Client: The target is an N-acetyltransferase domain-containing protein from Paraburkholderia.

Target sequence: MPIRKAVAADLTGIQNLLLANGLPAQDVSGALIEGFLVAEDARGTIVGSGGLEQLGSSVLLRSLAVTPELRGTGIARELVAQLECHARSLGRQEIWLLTATAERFFERVGYERVSRDEAPREVRLCRQFAALCPATAACMRKRLPPNPLPDADGRLESS

Starting nanobody, numbered sequentially: EVQLVESGGGLVQPGGSLRLSCAASGRTSSPSVMGWYRQAPGKGRELVAGISTGDGFTGYADSVKGRFTISRDNAKNTLYLQMNSLRPEDTAVYYCAFKRYESYIALGPGDEYWGQGTLVTVSS

Folding the sequences together gives this model.
Amino acid sequence: MPIRKAVAADLTGIQNLLLANGLPAQDVSGALIEGFLVAEDARGTIVGSGGLEQLGSSVLLRSLAVTPELRGTGIARELVAQLECHARSLGRQEIWLLTATAERFFERVGYERVSRDEAPREVRLCRQFAALCPATAACMRKRLPPNPLPDADGRLESS
Amino acid sequence: EVQLVESGGGLVQPGGSLRLSCAASGRTSSPSVMGWYRQAPGKGRELVAGISTGDGFTGYADSVKGRFTISRDNAKNTLYLQMNSLRPEDTAVYYCAFKRYESYIALGPGDEYWGQGTLVTVSS
Repeated sequence: MPIRKAVAADLTGIQNLLLANGLPAQDVSGALIEGFLVAEDARGTIVGSGGLEQLGSSVLLRSLAVTPELRGTGIARELVAQLECHARSLGRQEIWLLTATAERFFERVGYERVSRDEAPREVRLCRQFAALCPATAACMRKRLPPNPLPDADGRLESS
Repeated sequence: EVQLVESGGGLVQPGGSLRLSCAASGRTSSPSVMGWYRQAPGKGRELVAGISTGDGFTGYADSVKGRFTISRDNAKNTLYLQMNSLRPEDTAVYYCAFKRYESYIALGPGDEYWGQGTLVTVSS
């Protein structure tokens, strides 16, 4: 499945994917989807989405959904990997998320469950943490490796 | 346990209207989204219309936008789909579903309940 950046025309398709998966879509706006990626099938139908919401020096991974018929095919893992790559390119040091059903999935890709009280203030005050998600959803975090610095003699690190 | 029962399907001529109802009975956790789905012969099940229970946000498949309206009656625990200007392409079994996820991430099964379906046939 090709994964690409969301564009403004994708808004309705993203909202419908979220509704079809039983996820809230009420706060997904044209501005918010600027941080989204979408997965498309061969017919151009959006079959997966996920996004980053910028919150100070941290980011919130949110609105991650894959159509049920295509779950377990690696789409979600690829979406998360590309979102993490994007967060690193922006200099972000950690990604936060709330999940009720995917804790084991995120553990396998390096996220850890933490107390909500450990989240930075900007994360704790966002709509998902403060109001939209129930207290029973797991709070998870992944610390991203920092971008490599040039070594002392200016050479790039080995590939 | 929740039971969902659809009604209002039938045979209708092109250009006609039908109103589908989905009555929920039994104990339920509050759904996050209630929706209508359809499955035409030889095709997969697709979302027709959905309504968020939080703020009433509605979404429609492009093929039905402007012709179909989803609504709910909270007092009767009933979901409706008003279908106007019906076309032969709308022929399908229509299902209602109540779905709940407790976060913005849907990668595993959530709580969902489905009706048995009601047939809508649009034909001359």

Consultant: Every structure and outcome here is a computed prediction, not a measurement.

Client: The binder's S103, in CDR3, rests against target T99 and hydrogen-bonds to the backbone of A100. Does S103->R leave affinity intact?

Consultant: No, predicted affinity drops sharply. No reliable pose emerges, so the new contacts are unknown. A long, charged arginine probably cannot fit where serine sits.

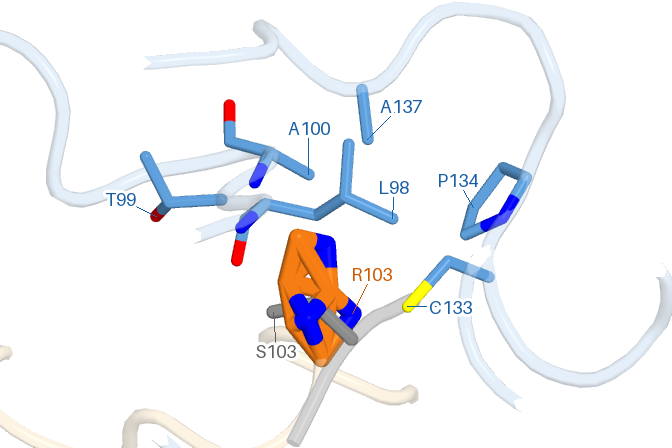
S103->R near target T99, A100 and P134, with the old side chain gray, the new one orange and target residues blue. Throughout, dashed lines are the polar contacts of just the one model drawn; the text follows the consensus of the predictions, so the two can differ.

Client: The binder's L107 nestles among target L64, V66, A76, A102, F105 and F106. Where does L107->A stand relative to the template, our best design so far?

Consultant: Far behind in predicted binding, with no dependable pose. Alanine presumably leaves this hydrophobic pocket largely unfilled.

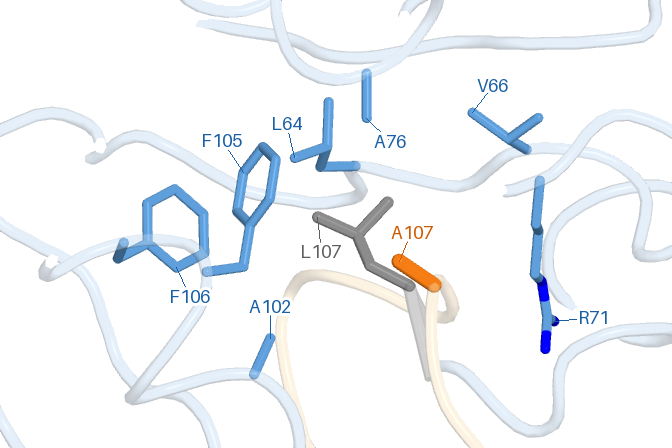
L107->A among target L64, V66, A76 and F105.

Client: The next step pairs S103->F with A106->V. Besides the serine's hold on target T99 and A100, this involves A106, which touches target N21 and L23 and pairs backbones with L64. Does it damage the interface?

Consultant: Yes, predicted binding suffers badly. F103 meets target C133 and P134 instead, V106 loses N21, and binder L107 loses V66. Added bulk may unseat the loop, though neither mutation can be blamed alone.

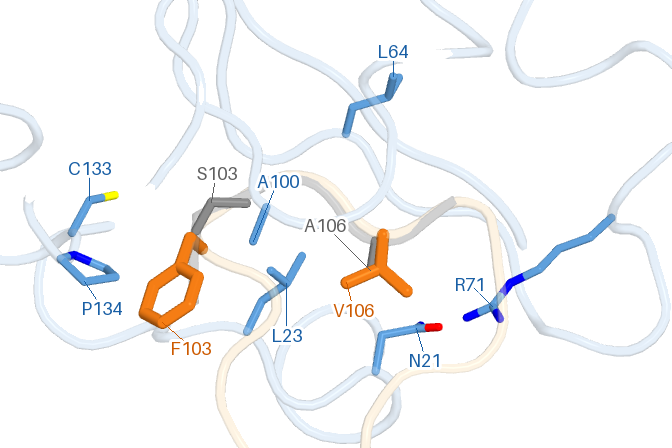
S103->F and A106->V with target N21, L23, C133 and P134.

Client: The binder's F57, in CDR2, covers target Q15, L19, A25 and Q26. Its Y104 contacts target P24, R62, Q128 and L132, hydrogen-bonds to D27, and pairs backbones with S63 and L64. Would F57->I with Y104->A compromise the hold?

Consultant: Yes, the predicted hold is far weaker, and the complex cannot be modelled reliably. Two aromatic rings disappear together, so their separate costs are unknown.

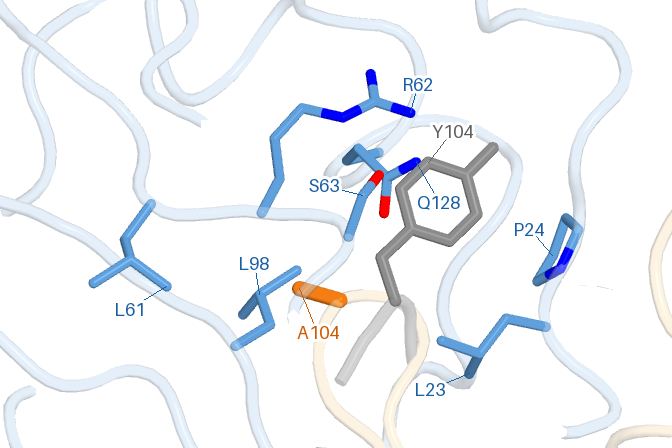
Y104->A near target P24, R62 and Q128.

Client: The binder's I105 sits against target L61, L64, L97, T99 and F106. Does I105->Y preserve affinity?

Consultant: No, computed affinity falls. Tyrosine adds target R62 and L98 and a hydrogen bond to the L61 backbone, but binder L107 loses V66, A76 and A102. The ring seems to gain its contacts by displacing a neighbor from its pocket.

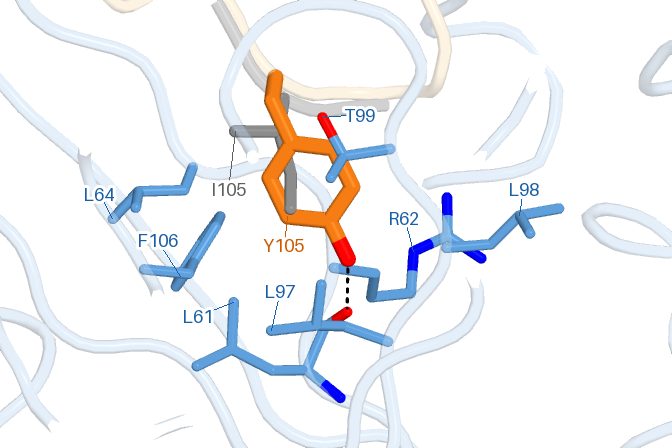
I105->Y among target L61, L64, L97 and F106.

Client: The binder's E102 lies against target A100 and P134 and hydrogen-bonds to T136. How does E102->L compare with the template?

Consultant: It comes out ahead in predicted binding and becomes the template. Leucine only grazes target A100, T101, C133, P134 and A137, so contacts hardly explain the gain. Perhaps removing a charge spares the cost of stripping water from it beside a mostly nonpolar patch.

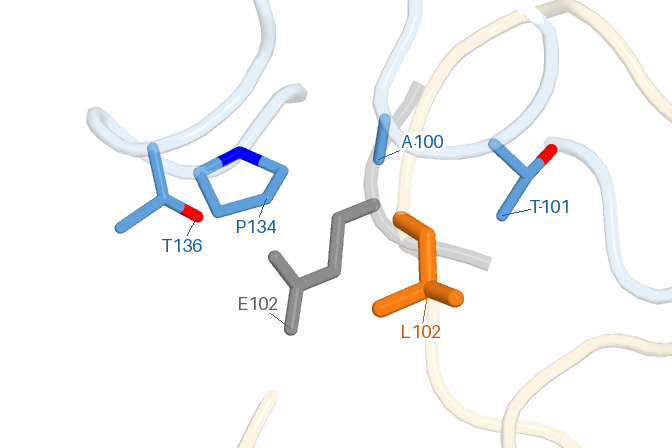
E102->L beside target A100, P134 and T136.

Client: Do Y104->A and A106->S together harm the interface? The tyrosine spans target P24, D27, R62, Q128 and L132, and the alanine touches N21 and L23.

Consultant: Yes, binding is expected to suffer greatly. A104 keeps target R62 and Q128 but loses the other three, along with its backbone bond to L64. S106 hydrogen-bonds to the N21 backbone. Weaker backbone pairing could matter, as could burying a hydroxyl.

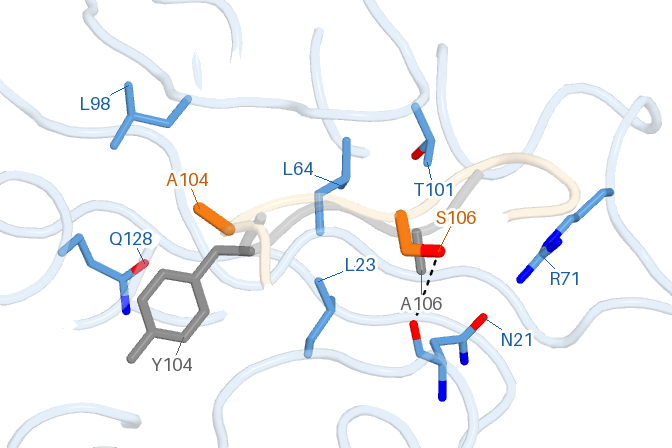
Y104->A and A106->S with target N21, L23, L64 and Q128.

Client: The binder's Y101 lies over target G22, L23 and P24, while S103 now rests only on T99. Would Y101->V with S103->A loosen the grip?

Consultant: Unlikely; the predicted grip stays about the same, and the template stands. V101 keeps only target P24, and A103 keeps T99. Binder L102 gains target A100, and I105 gains L61. Neither the ring nor the serine hydroxyl looks essential here, though opposing effects could cancel.

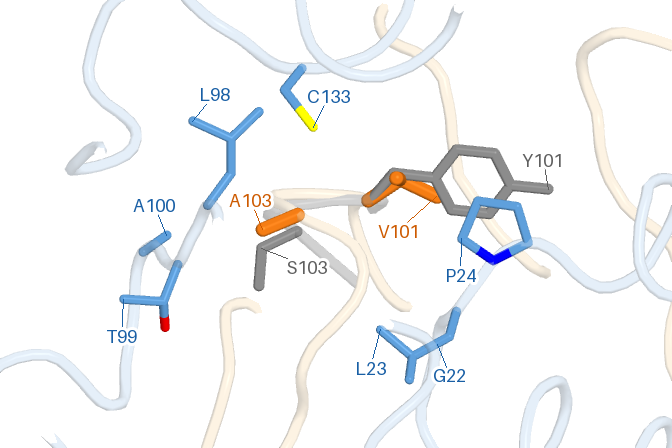
S103->A and Y101->V with target G22, P24 and T99.

Client: Next are Y104->I and I105->V. The tyrosine still reaches from target D27 to L132, and the isoleucine contacts L64, L97 and F106. Does affinity survive?

Consultant: No, modelled affinity plunges. I104 keeps its backbone bonds and meets target L60, but loses P24, D27 and L132. V105 no longer reaches L97. Branching near the backbone may fit poorly at 104, or valine may underfill its pocket.

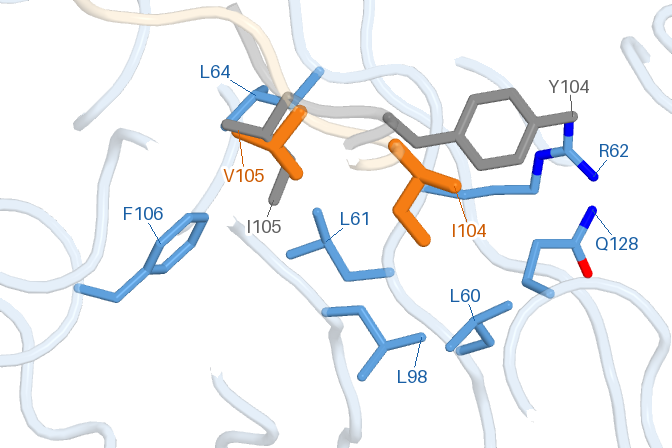
Y104->I and I105->V with target L60, R62, L64 and F106.

Client: The binder's L102 skims the patch around target A100 and P134, and its P109 brushes R71 and T101. Where does L102->A with P109->T stand?

Consultant: Behind the template in predicted binding. Binder A102 settles against target A100, T109 only grazes T101, and L107 gains a backbone hydrogen bond to T101. These contacts don't explain the decline; losing proline's rigidity or leucine's nonpolar surface might.

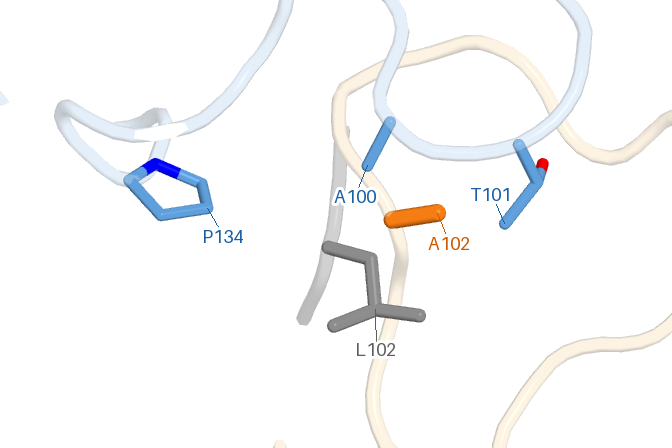
L102->A near target A100, T101 and P134.

Client: The binder's G59, in CDR2, makes glancing contact with target N16 and L19, as L102 does around A100. Does G59->M with L102->V hurt the interface?

Consultant: Yes, severely, by prediction. M59 presses on target Q15 and L19, and V102 on A100. However, binder F57 loses L19, and Y60 loses its backbone bond to N16. Methionine may crowd its neighbors off this helix, though valine could contribute.

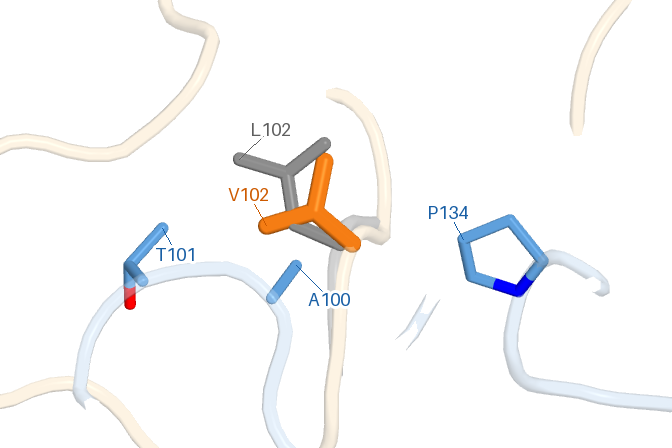
L102->V near target A100, T101 and P134.

Client: Would S103->G with Y104->G compromise the hold? The serine touches target T99, and the tyrosine contacts P24, D27, R62, Q128 and L132, plus the S63 and L64 backbones.

Consultant: Unlikely; the hold is predicted to tighten, and this becomes the template. G103 only skims the target. G104 keeps both backbone bonds and adds another with target L98. Binder L102 pairs backbones with target A100, and D55 forms a salt bridge with R127, although I105 loses L97.

Glycines take little room and allow backbone angles that other residues resist. The pair probably lets the loop settle closer, replacing side-chain contacts with backbone bonds, which alanine at 104 did not achieve.

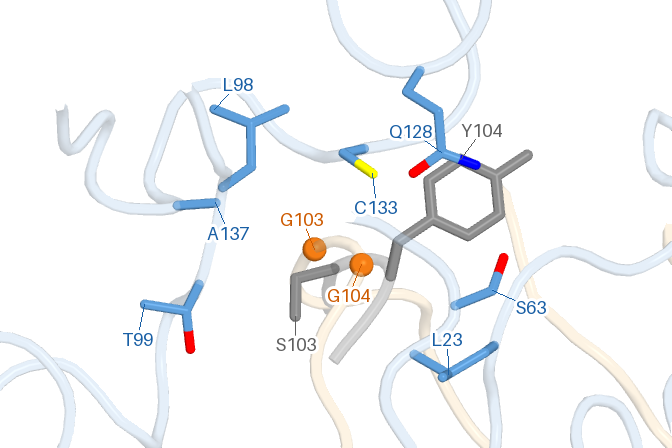
Y104->G and S103->G with target S63, L98, T99 and Q128.

Client: The binder's R100 just brushes target G22, and G108 makes a backbone hydrogen bond to R71. Do R100->H and G108->F leave affinity intact?

Consultant: Predicted affinity actually increases, so both enter the template. F108 trades the R71 bond for packing against target T101, A102 and F105, while H100 still only brushes G22. Binder L102 gains a backbone bond with G22 as V33 and K99 lose touch with it. The ring covering a nonpolar patch is a plausible cause, but it is not tested alone.

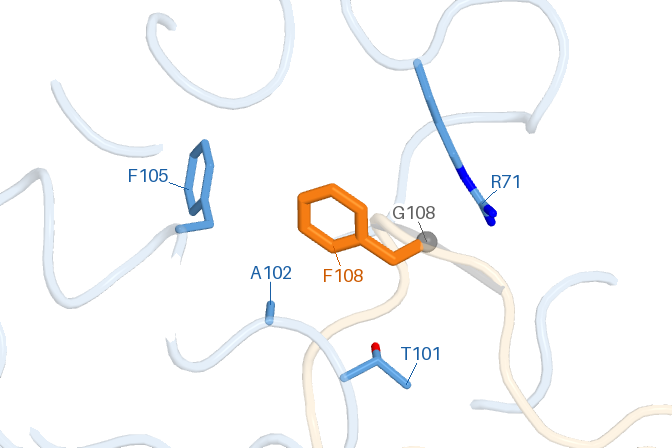
G108->F beside target R71, T101, A102 and F105.

Client: The binder's L102 pairs backbones with target G22 and A100, and L107 sits among L64, V66, A76 and F105. How does L102->F with L107->W rank against the template?

Consultant: Far behind in computed binding. W107 reaches further, to target R71, A102 and F106, and F102 meets T101 but loses the G22 bond. Binder A106 loses A65 and its backbone bond with V66, and F108 loses T101. The larger rings probably lever the loop out of position.

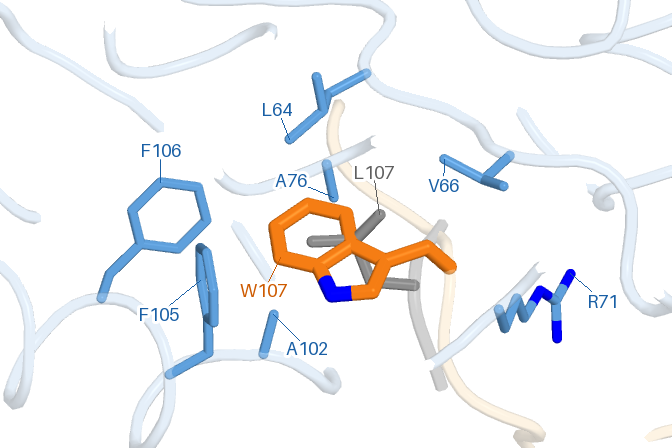
L107->W among target L64, V66, R71 and F105.

Client: The binder's G104 bonds to the backbones of target S63, L64 and L98, and I105 contacts L64, T99, A102 and F106. Does G104->Y with I105->V damage the interface?

Consultant: Yes, predicted binding falls steeply. Tyrosine regains target P24, R62 and Q128 but loses the L98 bond, and valine keeps only L64 and F106. Binder Y101 and L102 also lose hydrogen bonds to Q26 and G22, respectively. The ring may no longer suit the reseated loop, though valine shares suspicion.

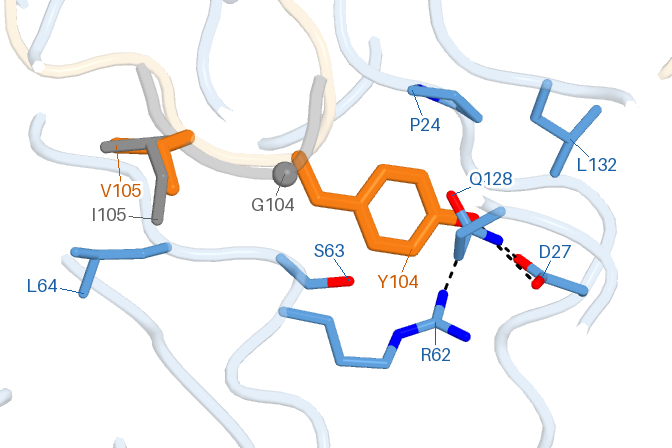
G104->Y and I105->V with target P24, R62, L64 and Q128.

Client: Would G104->F alone, replacing the glycine with those three backbone bonds, weaken the hold?

Consultant: Yes, the modelled hold weakens greatly. The ring lies against target L60, R62 and L98, but the L98 backbone bond disappears. Binder Y101 loses L23 and Q26, and L102 loses G22. This single mutation suggests that a ring at 104 now disrupts bonding along the loop.

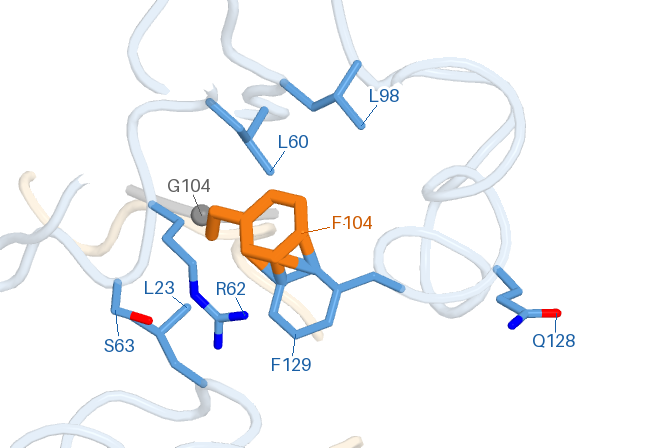
G104->F near target L60, R62, S63 and L98.

Client: The binder's Y101 covers target G22, L23 and P24 and hydrogen-bonds to Q26, while G103 lightly touches residues including L98, C133 and P134. Does affinity withstand Y101->F with G103->Y?

Consultant: No, expected affinity drops heavily. F101 keeps only target P24, and Y103 leans on L132, C133 and P134. Backbone bonds vanish between binder L102 and target A100, G104 and L98, and A106 and V66. Bulk at 103 again seems disruptive, though the lost hydroxyl at 101 may contribute.

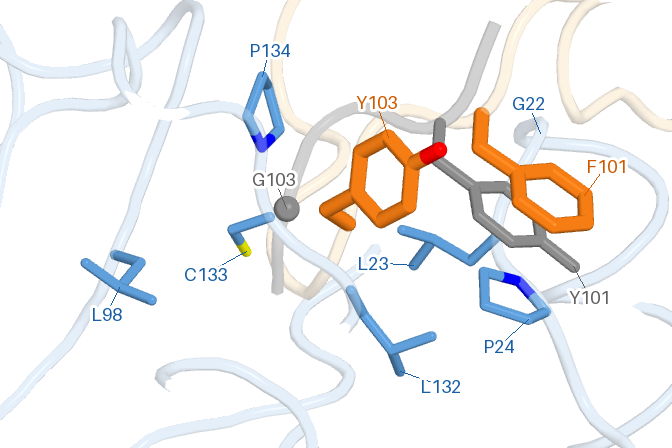
G103->Y and Y101->F with target P24, L132, C133 and P134.

Client: Which design is best overall?

Consultant: The template carrying R100->H, E102->L, S103->G, Y104->G and G108->F. Its predicted binding is far better than the start's, with a confidently modelled interface.

Final sequence: EVQLVESGGGLVQPGGSLRLSCAASGRTSSPSVMGWYRQAPGKGRELVAGISTGDGFTGYADSVKGRFTISRDNAKNTLYLQMNSLRPEDTAVYYCAFKHYLGGIALFPGDEYWGQGTLVTVSS

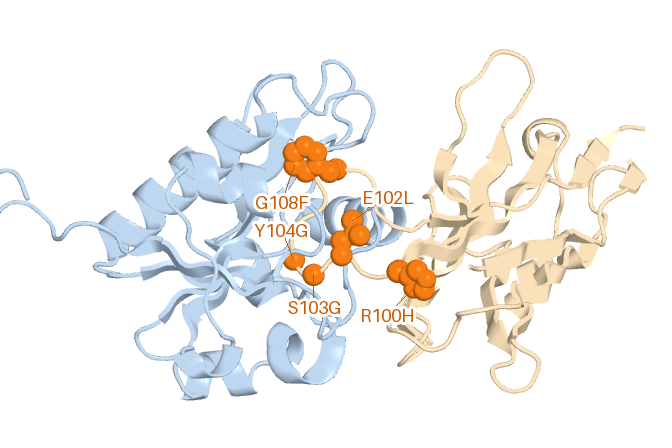
The final complex, with the target pale blue, the binder pale orange and side chains differing from the start as orange spheres.

Client: What does this target want from a binder?

Consultant: The predictions favor a CDR3 that lies close enough to pair backbones: binder L102 with target G22 and A100, G104 with S63, L64 and L98, and A106 with L64 and V66. That goes with leucine at 102, glycines together at 103 and 104, and alanine at 106.

They also favor medium aliphatic side chains at 105 and 107, filling the pocket around target L64, F105 and F106, and probably an aromatic ring at 108. Outside CDR3, binder F57, L47 and Y60 hold the target helix bearing N16, L19 and A20, while D55 pairs with R127.

The predictions argue against bulk at 103, alanine at 107, tyrosine at 105, and a ring at 104 once the glycines are in place. Paired mutations also cast doubt on enlarging 59, 106 or 107. Extra contacts at one position tend to be a poor trade when they cost neighboring residues their packing or backbone bonds.